# Designing a minibinder for a DUF2795 domain-containing protein

The target is a DUF2795 domain-containing protein from Pseudonocardiaceae.

Target sequence: MVSVVINVDSMAGAVPVTRFEILDAVEGAFVRRPVTKSELLESARDAGARVELLATLNRLRDRRFSNARDLWADLEDVPVDR

Starting binder: NEEKEKEDIEEIRGMIDILWEMLEQLQEALKNKDNINPKYVLRYLEKFPRLVRKLRKFMKKKKLGSKDKEILEEIKKLLEVYAEIKEKVKKILQ

Predicted starting complex, target first:
């Protein structure tokens, strides 16, 4: 079987997503708590988030988040800074 | 009314929680002094006081500041921690 694998590394442009970048994109959403996954994605899209950031947020469980620190339980692999 | 005031207080709590998370991220980033990305750290240091001003303006507009001394004391604590972090960043980036 010939694998048609889209290389996500080439889409990322070699710049990893960080918690700084996530919070910067979604902090406005947390003013009205709790926040859903959909609302976080919408907030990030409205802020012009790159596709890699949206893909990272898409890994969140479909649940309600009471504050930004709650995101990290679903995104443990995302570092604070590069 | 009571319902609107409750919503305004919740919005203030949300802003404060964001400000605390920003300070916590900055503190975590500073633990590895040899691998600090100054662009992002400085961006956060610039953004933090803008958000505090936004919070203060919101409180003044809603006339809630004098009603909630605990909120004002928490903002004071936020600014004290921010000043400490800013000083650490200044020394690291000299």
């Amino acid at each position: 079987m010939v694998s048609v694998v889209i290389n996500v590394d080439s889409m990322a442009g070699a710049v990893p997503v960080t918690r700084f970048e996530i919070l910067d994109a979604v902090e406005g959403a947390f003013v009205r708590r709790p926040v859903t996954k959909s609302e976080l994605l919408e907030s990030a899209r409205d802020a012009g988030a790159r596709v890699e950031l949206l893909a990272t947020l898409n890994r969140l469980r479909d649940r309600r988040f009471s504050n930004a620190r709650d995101l990290w339980a679903d995104l443990e692999d995302v570092p604070v800074d590069r | 009314n009571e319902e609107k005031e409750k919503e305004d207080i919740e919005e203030i709590r949300g802003m404060i929680d964001i400000l605390w998370e920003m300070l916590e991220q900055l503190q975590e980033a500073l633990k590895n002094k040899d691998n600090i990305n100054p662009k992002y750290v400085l961006r956060y240091l610039e953004k933090f006081p803008r958000l505090v001003r936004k919070l203060r303006k919101f409180m003044k507009k809603k006339k809630l500041g004098s009603k909630d001394k605990e909120i004002l004391e928490e903002i004071k604590k936020l600014l004290e921690v921010y000043a400490e972090i800013k000083e650490k960043v200044k020394k690291i980036l000299q």

All structures and binding outcomes here are computed, and none has been measured.

## The target helix from F20 to V31

Trial 1 swaps M22->L in the binder's first helix, and predicted binding is reduced. Methionine only grazes target L23, while leucine rests against target F20. However, binder Y40 leaves F20 and binder R43 loses its salt bridge to target D24, which may outweigh the gain. The starting sequence remains the working design.

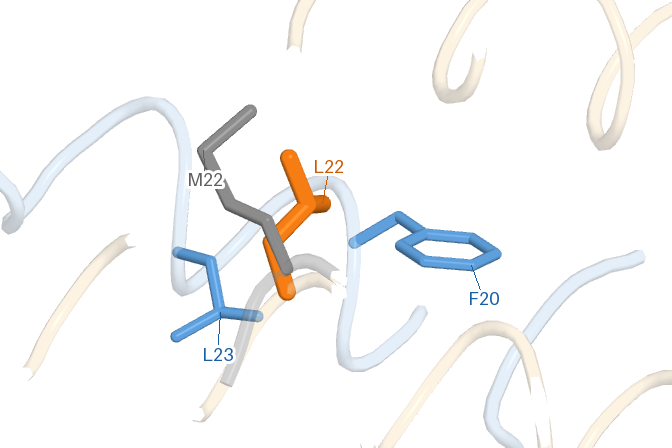
M22->L beside target F20 and L23, with the old side chain gray, the new one orange and target residues blue. Dashes in these pictures mark polar contacts in a single prediction; the text goes by what most predictions agree on, which may be fewer bonds.

In trial 2, K47->E in the second helix is predicted to impair binding severely. The lysine forms salt bridges with target D24 and E27, so a glutamate here would probably be repelled. The variant cannot be placed on the target with confidence, leaving its contacts unknown, and K47 stays.

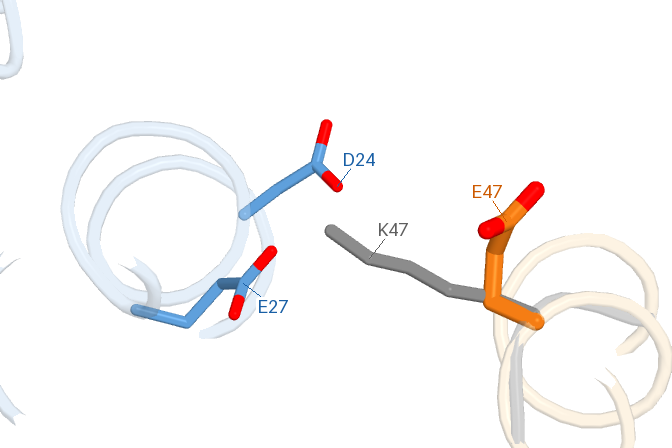
K47->E near target D24 and E27, with the variant laid onto the earlier design's pose.

Trial 3 combines E11->R and I18->M in the first helix, and predicted binding falls. Arginine gives up most of the glutamate's contact with target V31. Methionine keeps the isoleucine's contacts with target E27 and F30 and adds L23 and A68, while binder K47 stops packing against E27. Either swap could be responsible, and neither is kept.

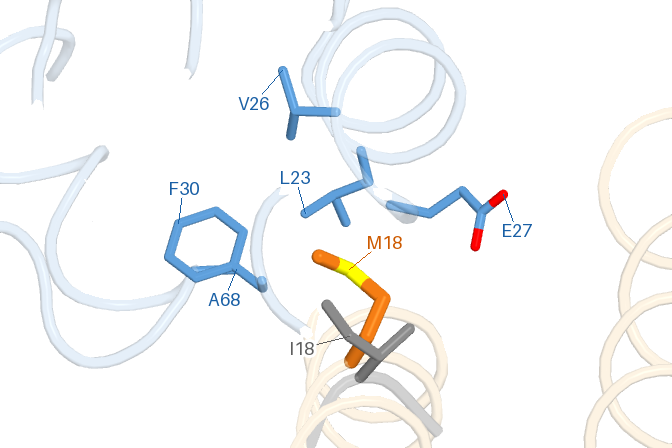
I18->M among target L23, V26, E27, F30 and A68.

Trial 4 pairs M22->Y with K54->R, and predicted binding is improved. Tyrosine lays its ring against target F20 and L23 and hydrogen-bonds to the side chain and backbone of D24, suiting a spot where greasy and acidic groups meet. In the second helix, R54 forms a salt bridge with target E27, where lysine had no lasting contact. The credit cannot be divided, and both enter the working design.

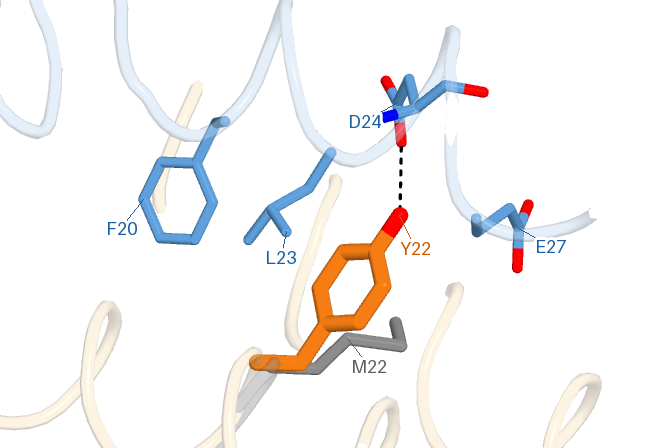
M22->Y with target F20, L23, D24 and E27.

## Around target F20, V80 and D81

Trial 5, Q25->L in the first helix, is predicted to improve binding greatly. In the working design, glutamine touches target F20 and V80; leucine holds these and also reaches R19 and L23. The patch is largely hydrophobic, so leucine likely fills it without the cost of burying a polar amide. Binder Y22 loses its hydrogen bond to the target backbone, apparently an affordable loss. L25 is carried forward.

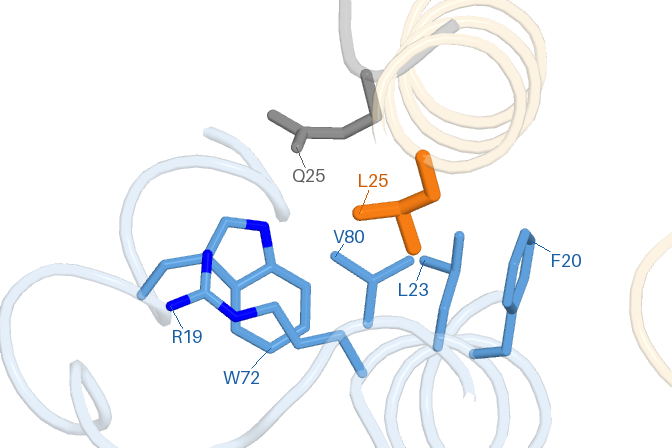
Q25->L amid target R19, F20, L23, W72 and V80.

With Y40->S in trial 6, predicted binding is improved. This second-helix tyrosine leans on D81 and R82 at the target's C-terminus, whereas serine hydrogen-bonds to D81. A small hydroxyl may suit that charged loop better than a bulky ring. Binder K47 loses its salt bridge to target E27 but keeps the one to D24. S40 joins the working design.

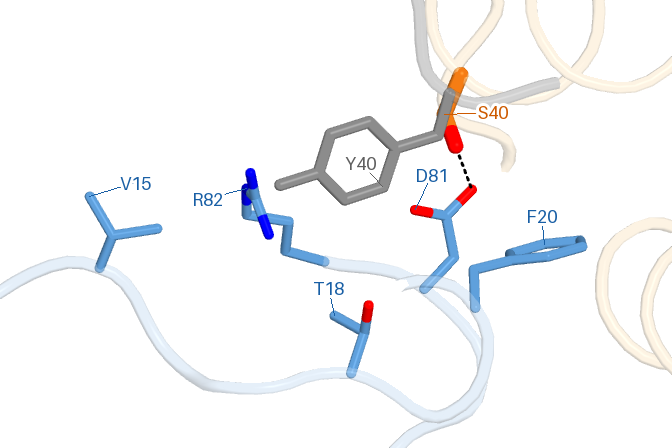
Y40->S near target V15, T18, F20, D81 and R82.

## Target L23, D24 and E27

Trial 7 makes the swap Y22->G, which is predicted to impair binding. Glycine scarcely reaches target F20 and L23 and has no hydroxyl for D24, and binder Y44 lets go of D24 too. Glycine also tends to destabilize helices. With R54 still present, this suggests that the tyrosine contributes in its own right, and it stays.

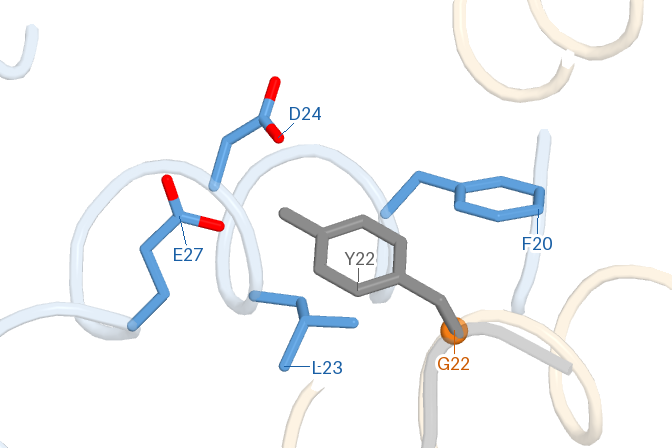
Y22->G opposite target F20, L23, D24 and E27.

In trial 8, L51->K leaves predicted binding unchanged. The second-helix leucine only brushes target E27, and lysine makes a salt bridge to it. Binder R54 already pairs with that glutamate, so another cation may add little. The working design keeps L51.

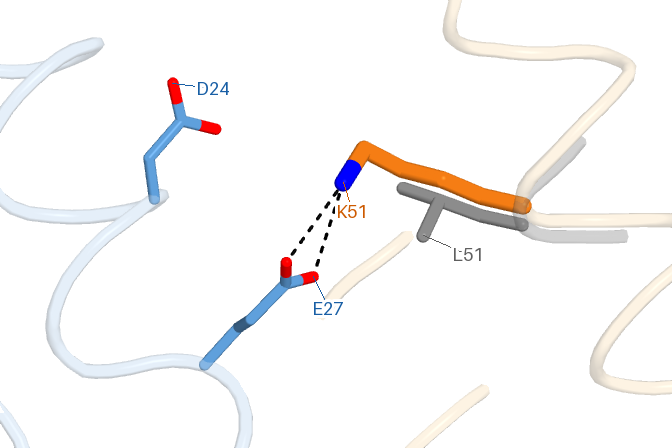
L51->K near target D24 and E27.

## The edges of the interface

Trial 9 tries R13->K in the first helix, with no real change in predicted binding. Both side chains are positive and hardly meet target R33, so there is little to gain or lose. R13 remains.

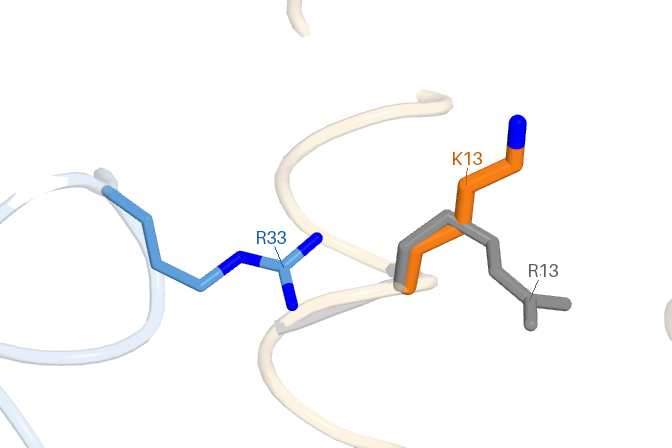
R13->K beside target R33.

After A29->N in trial 10, predicted binding holds level. Alanine, late in the first helix, sits just at the reach of target F20 and V80. Asparagine packs against both and against D81, which it also hydrogen-bonds. Exposed hydrogen bonds compete with water, which may be why these contacts bring no benefit, and the swap is dropped.

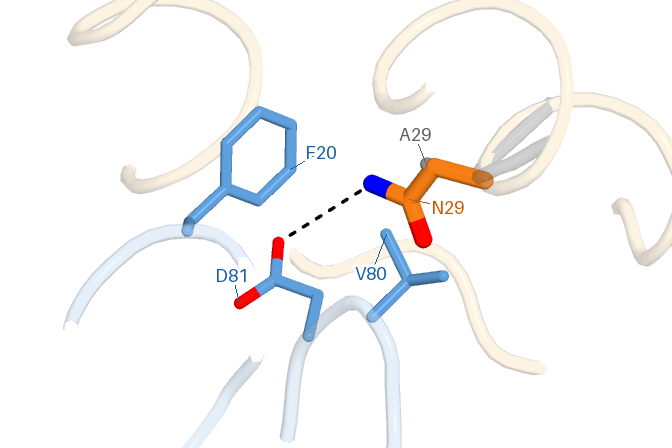
A29->N with target F20, V80 and D81.

Trial 11, G14->A in the first helix, also leaves predicted binding unchanged. The added methyl turns glancing contact into packing against target V31 and R33. Meanwhile binder Y22 leaves target F20 and binder D17 loses its hydrogen bond to target N67, perhaps cancelling the gain. G14 stays.

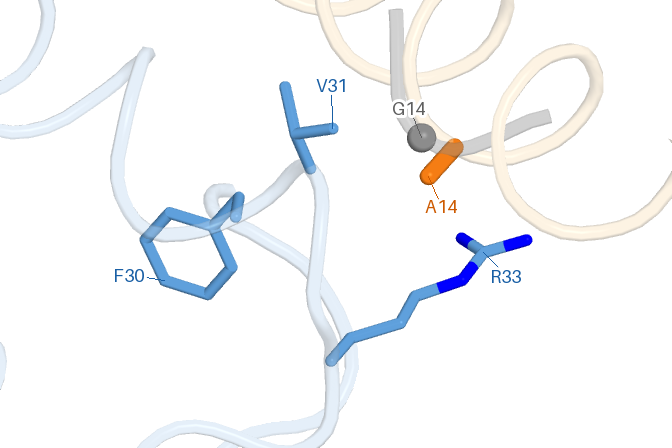
G14->A facing target F30, V31 and R33.

## Target F20 and the binder's outer helix

For Y44->N in trial 12, predicted binding is about the same. This second-helix tyrosine contacts target F20 and D24 and hydrogen-bonds to the latter, while asparagine keeps only F20. That hydrogen bond therefore looks dispensable, but the swap offers no gain and is set aside.

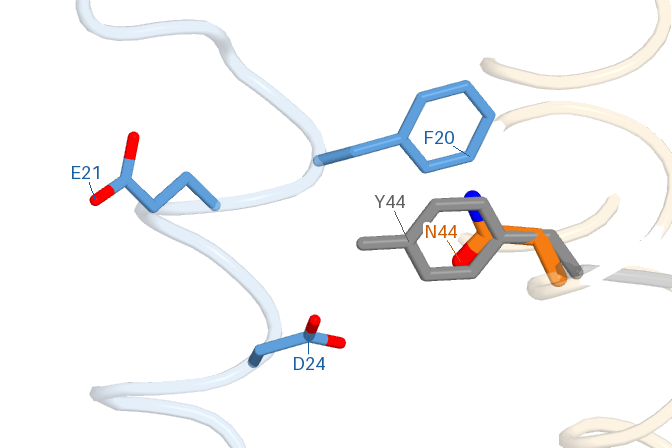
Y44->N near target F20, E21 and D24.

Trial 13 introduces K69->P in the binder's third helix, and predicted binding is unchanged. Neither residue makes lasting contact with the target. Proline usually strains a helix, so the result should not be read as evidence that the fold is unharmed. K69 is retained.

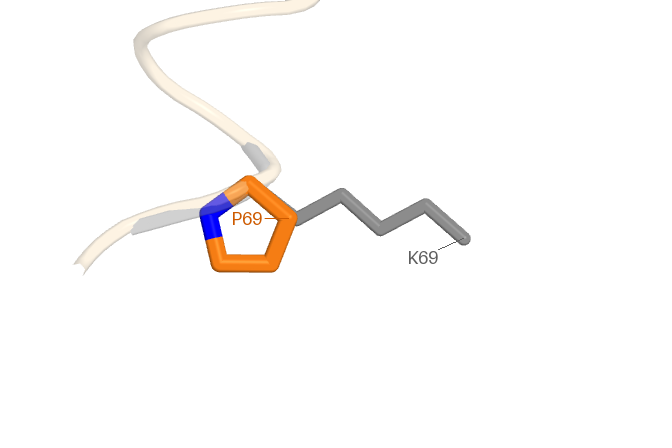
K69->P, with no target residue close enough to be drawn.

Trial 14 combines L26->A and Y44->D, and predicted binding is essentially unchanged. In the first helix, alanine surrenders most of the leucine's contact with target F20. Aspartate still touches F20, but loses target D24 and brings a negative charge near target D81. Binder K47 moves its salt bridge from D24 to target E27 and hydrogen-bonds to the D24 backbone, which may compensate. Neither swap is adopted.

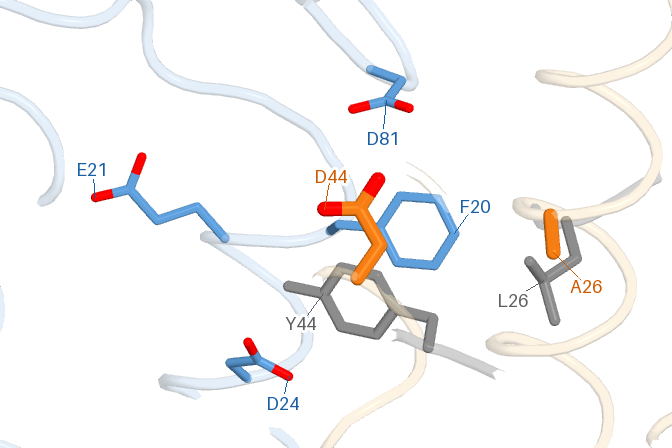
Y44->D and L26->A, with target F20, E21, D24 and D81.

## Around target R33 and R69

In trial 15, D17->E in the first helix makes no appreciable difference to predicted binding. Aspartate forms a salt bridge with target R33 and a hydrogen bond with N67. The longer glutamate lies against N67 and pairs with target R69 instead, apparently an even exchange of arginines. D17 stays.

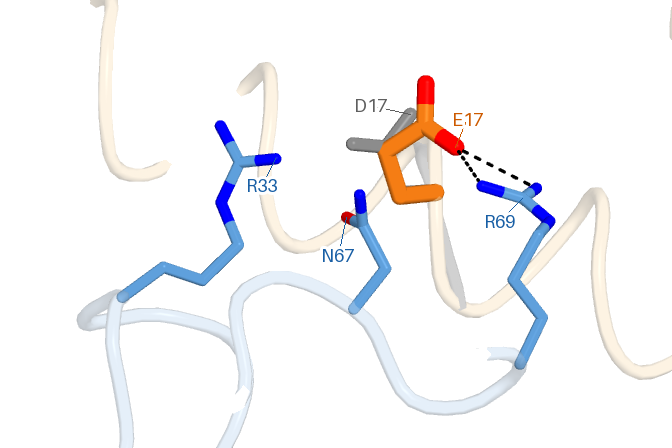
D17->E among target R33, N67 and R69.

Trial 16, G14->L, leaves predicted binding where it was. Leucine spreads across target F30, V31, R32 and R33, a stretch that glycine hardly contacts. As with alanine, binder D17 loses target N67 and binder Y22 loses target F20, and here binder M15 also leaves V31. Bulk at this position seems to redistribute contacts without net gain, and it is not kept.

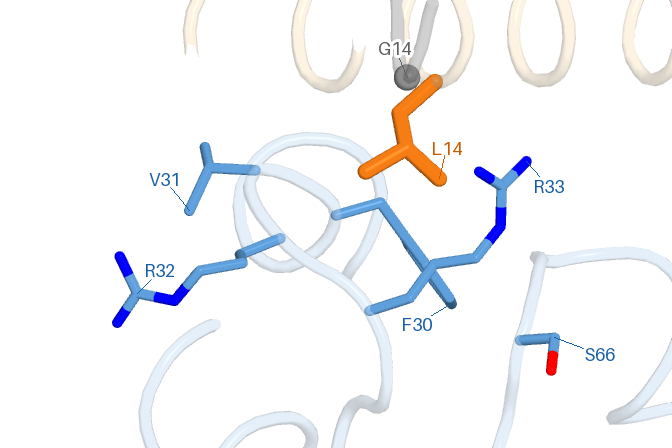
G14->L against target F30, V31, R32, R33 and S66.

## Between target D24 and D81

Trial 17 makes Y44->D alone, and predicted binding is reduced. Aspartate again keeps target F20, loses D24 and sits near D81. Binder S40 loses its hydrogen bond to D81, and binder E10 its salt bridge to target R33. Since asparagine is tolerated, the charge is the likelier problem, although the same aspartate carries no net penalty alongside L26->A, for reasons the contacts do not settle. Y44 stays.

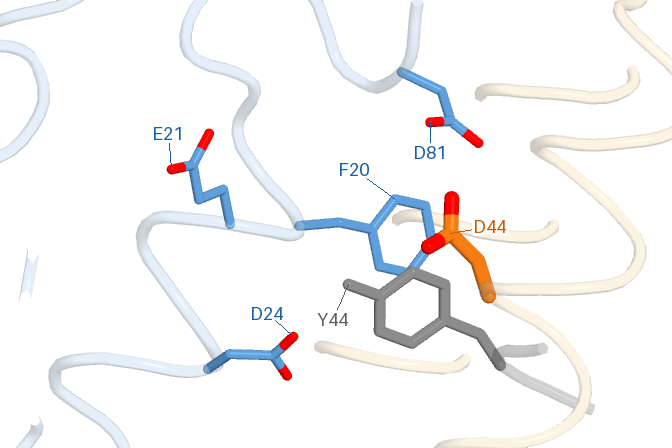
Y44->D with target F20, E21, D24 and D81.

## What this target wants

The best design is the one from trial 6. It carries M22->Y, Q25->L, Y40->S and K54->R, and is predicted to bind far better than the start, with a confidently modelled interface.

Final binder: NEEKEKEDIEEIRGMIDILWEYLELLQEALKNKDNINPKSVLRYLEKFPRLVRRLRKFMKKKKLGSKDKEILEEIKKLLEVYAEIKEKVKKILQ

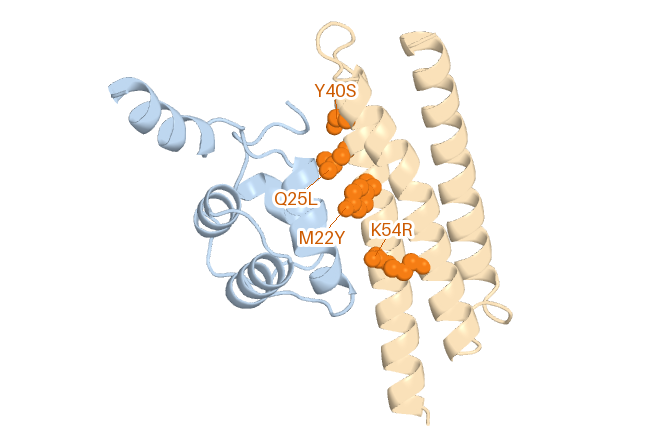
The final complex, with the target pale blue, the binder pale orange and side chains that differ from the start as orange spheres.

The predictions favor a hydrophobic center on target F20 and L23. Binder position 25 does best with leucine, the largest gain from a single swap, and position 22 with tyrosine, which also hydrogen-bonds to target D24. Binder I18 extends the packing to target F30, and a small polar serine suits position 40, beside target D81.

Around that center, the favored design matches the target's charges. Binder K47 and R54 face target D24 and E27, while binder E10, D17, E21 and E24 face target R33 and R69, though of these acids only D17 is varied. The predictions argue against an acid at binder position 47 above all, a lone swap to aspartate at 44, and leucine or glycine at 22. Extra contacts from binder positions 14, 29 and 51 bring no predicted gain.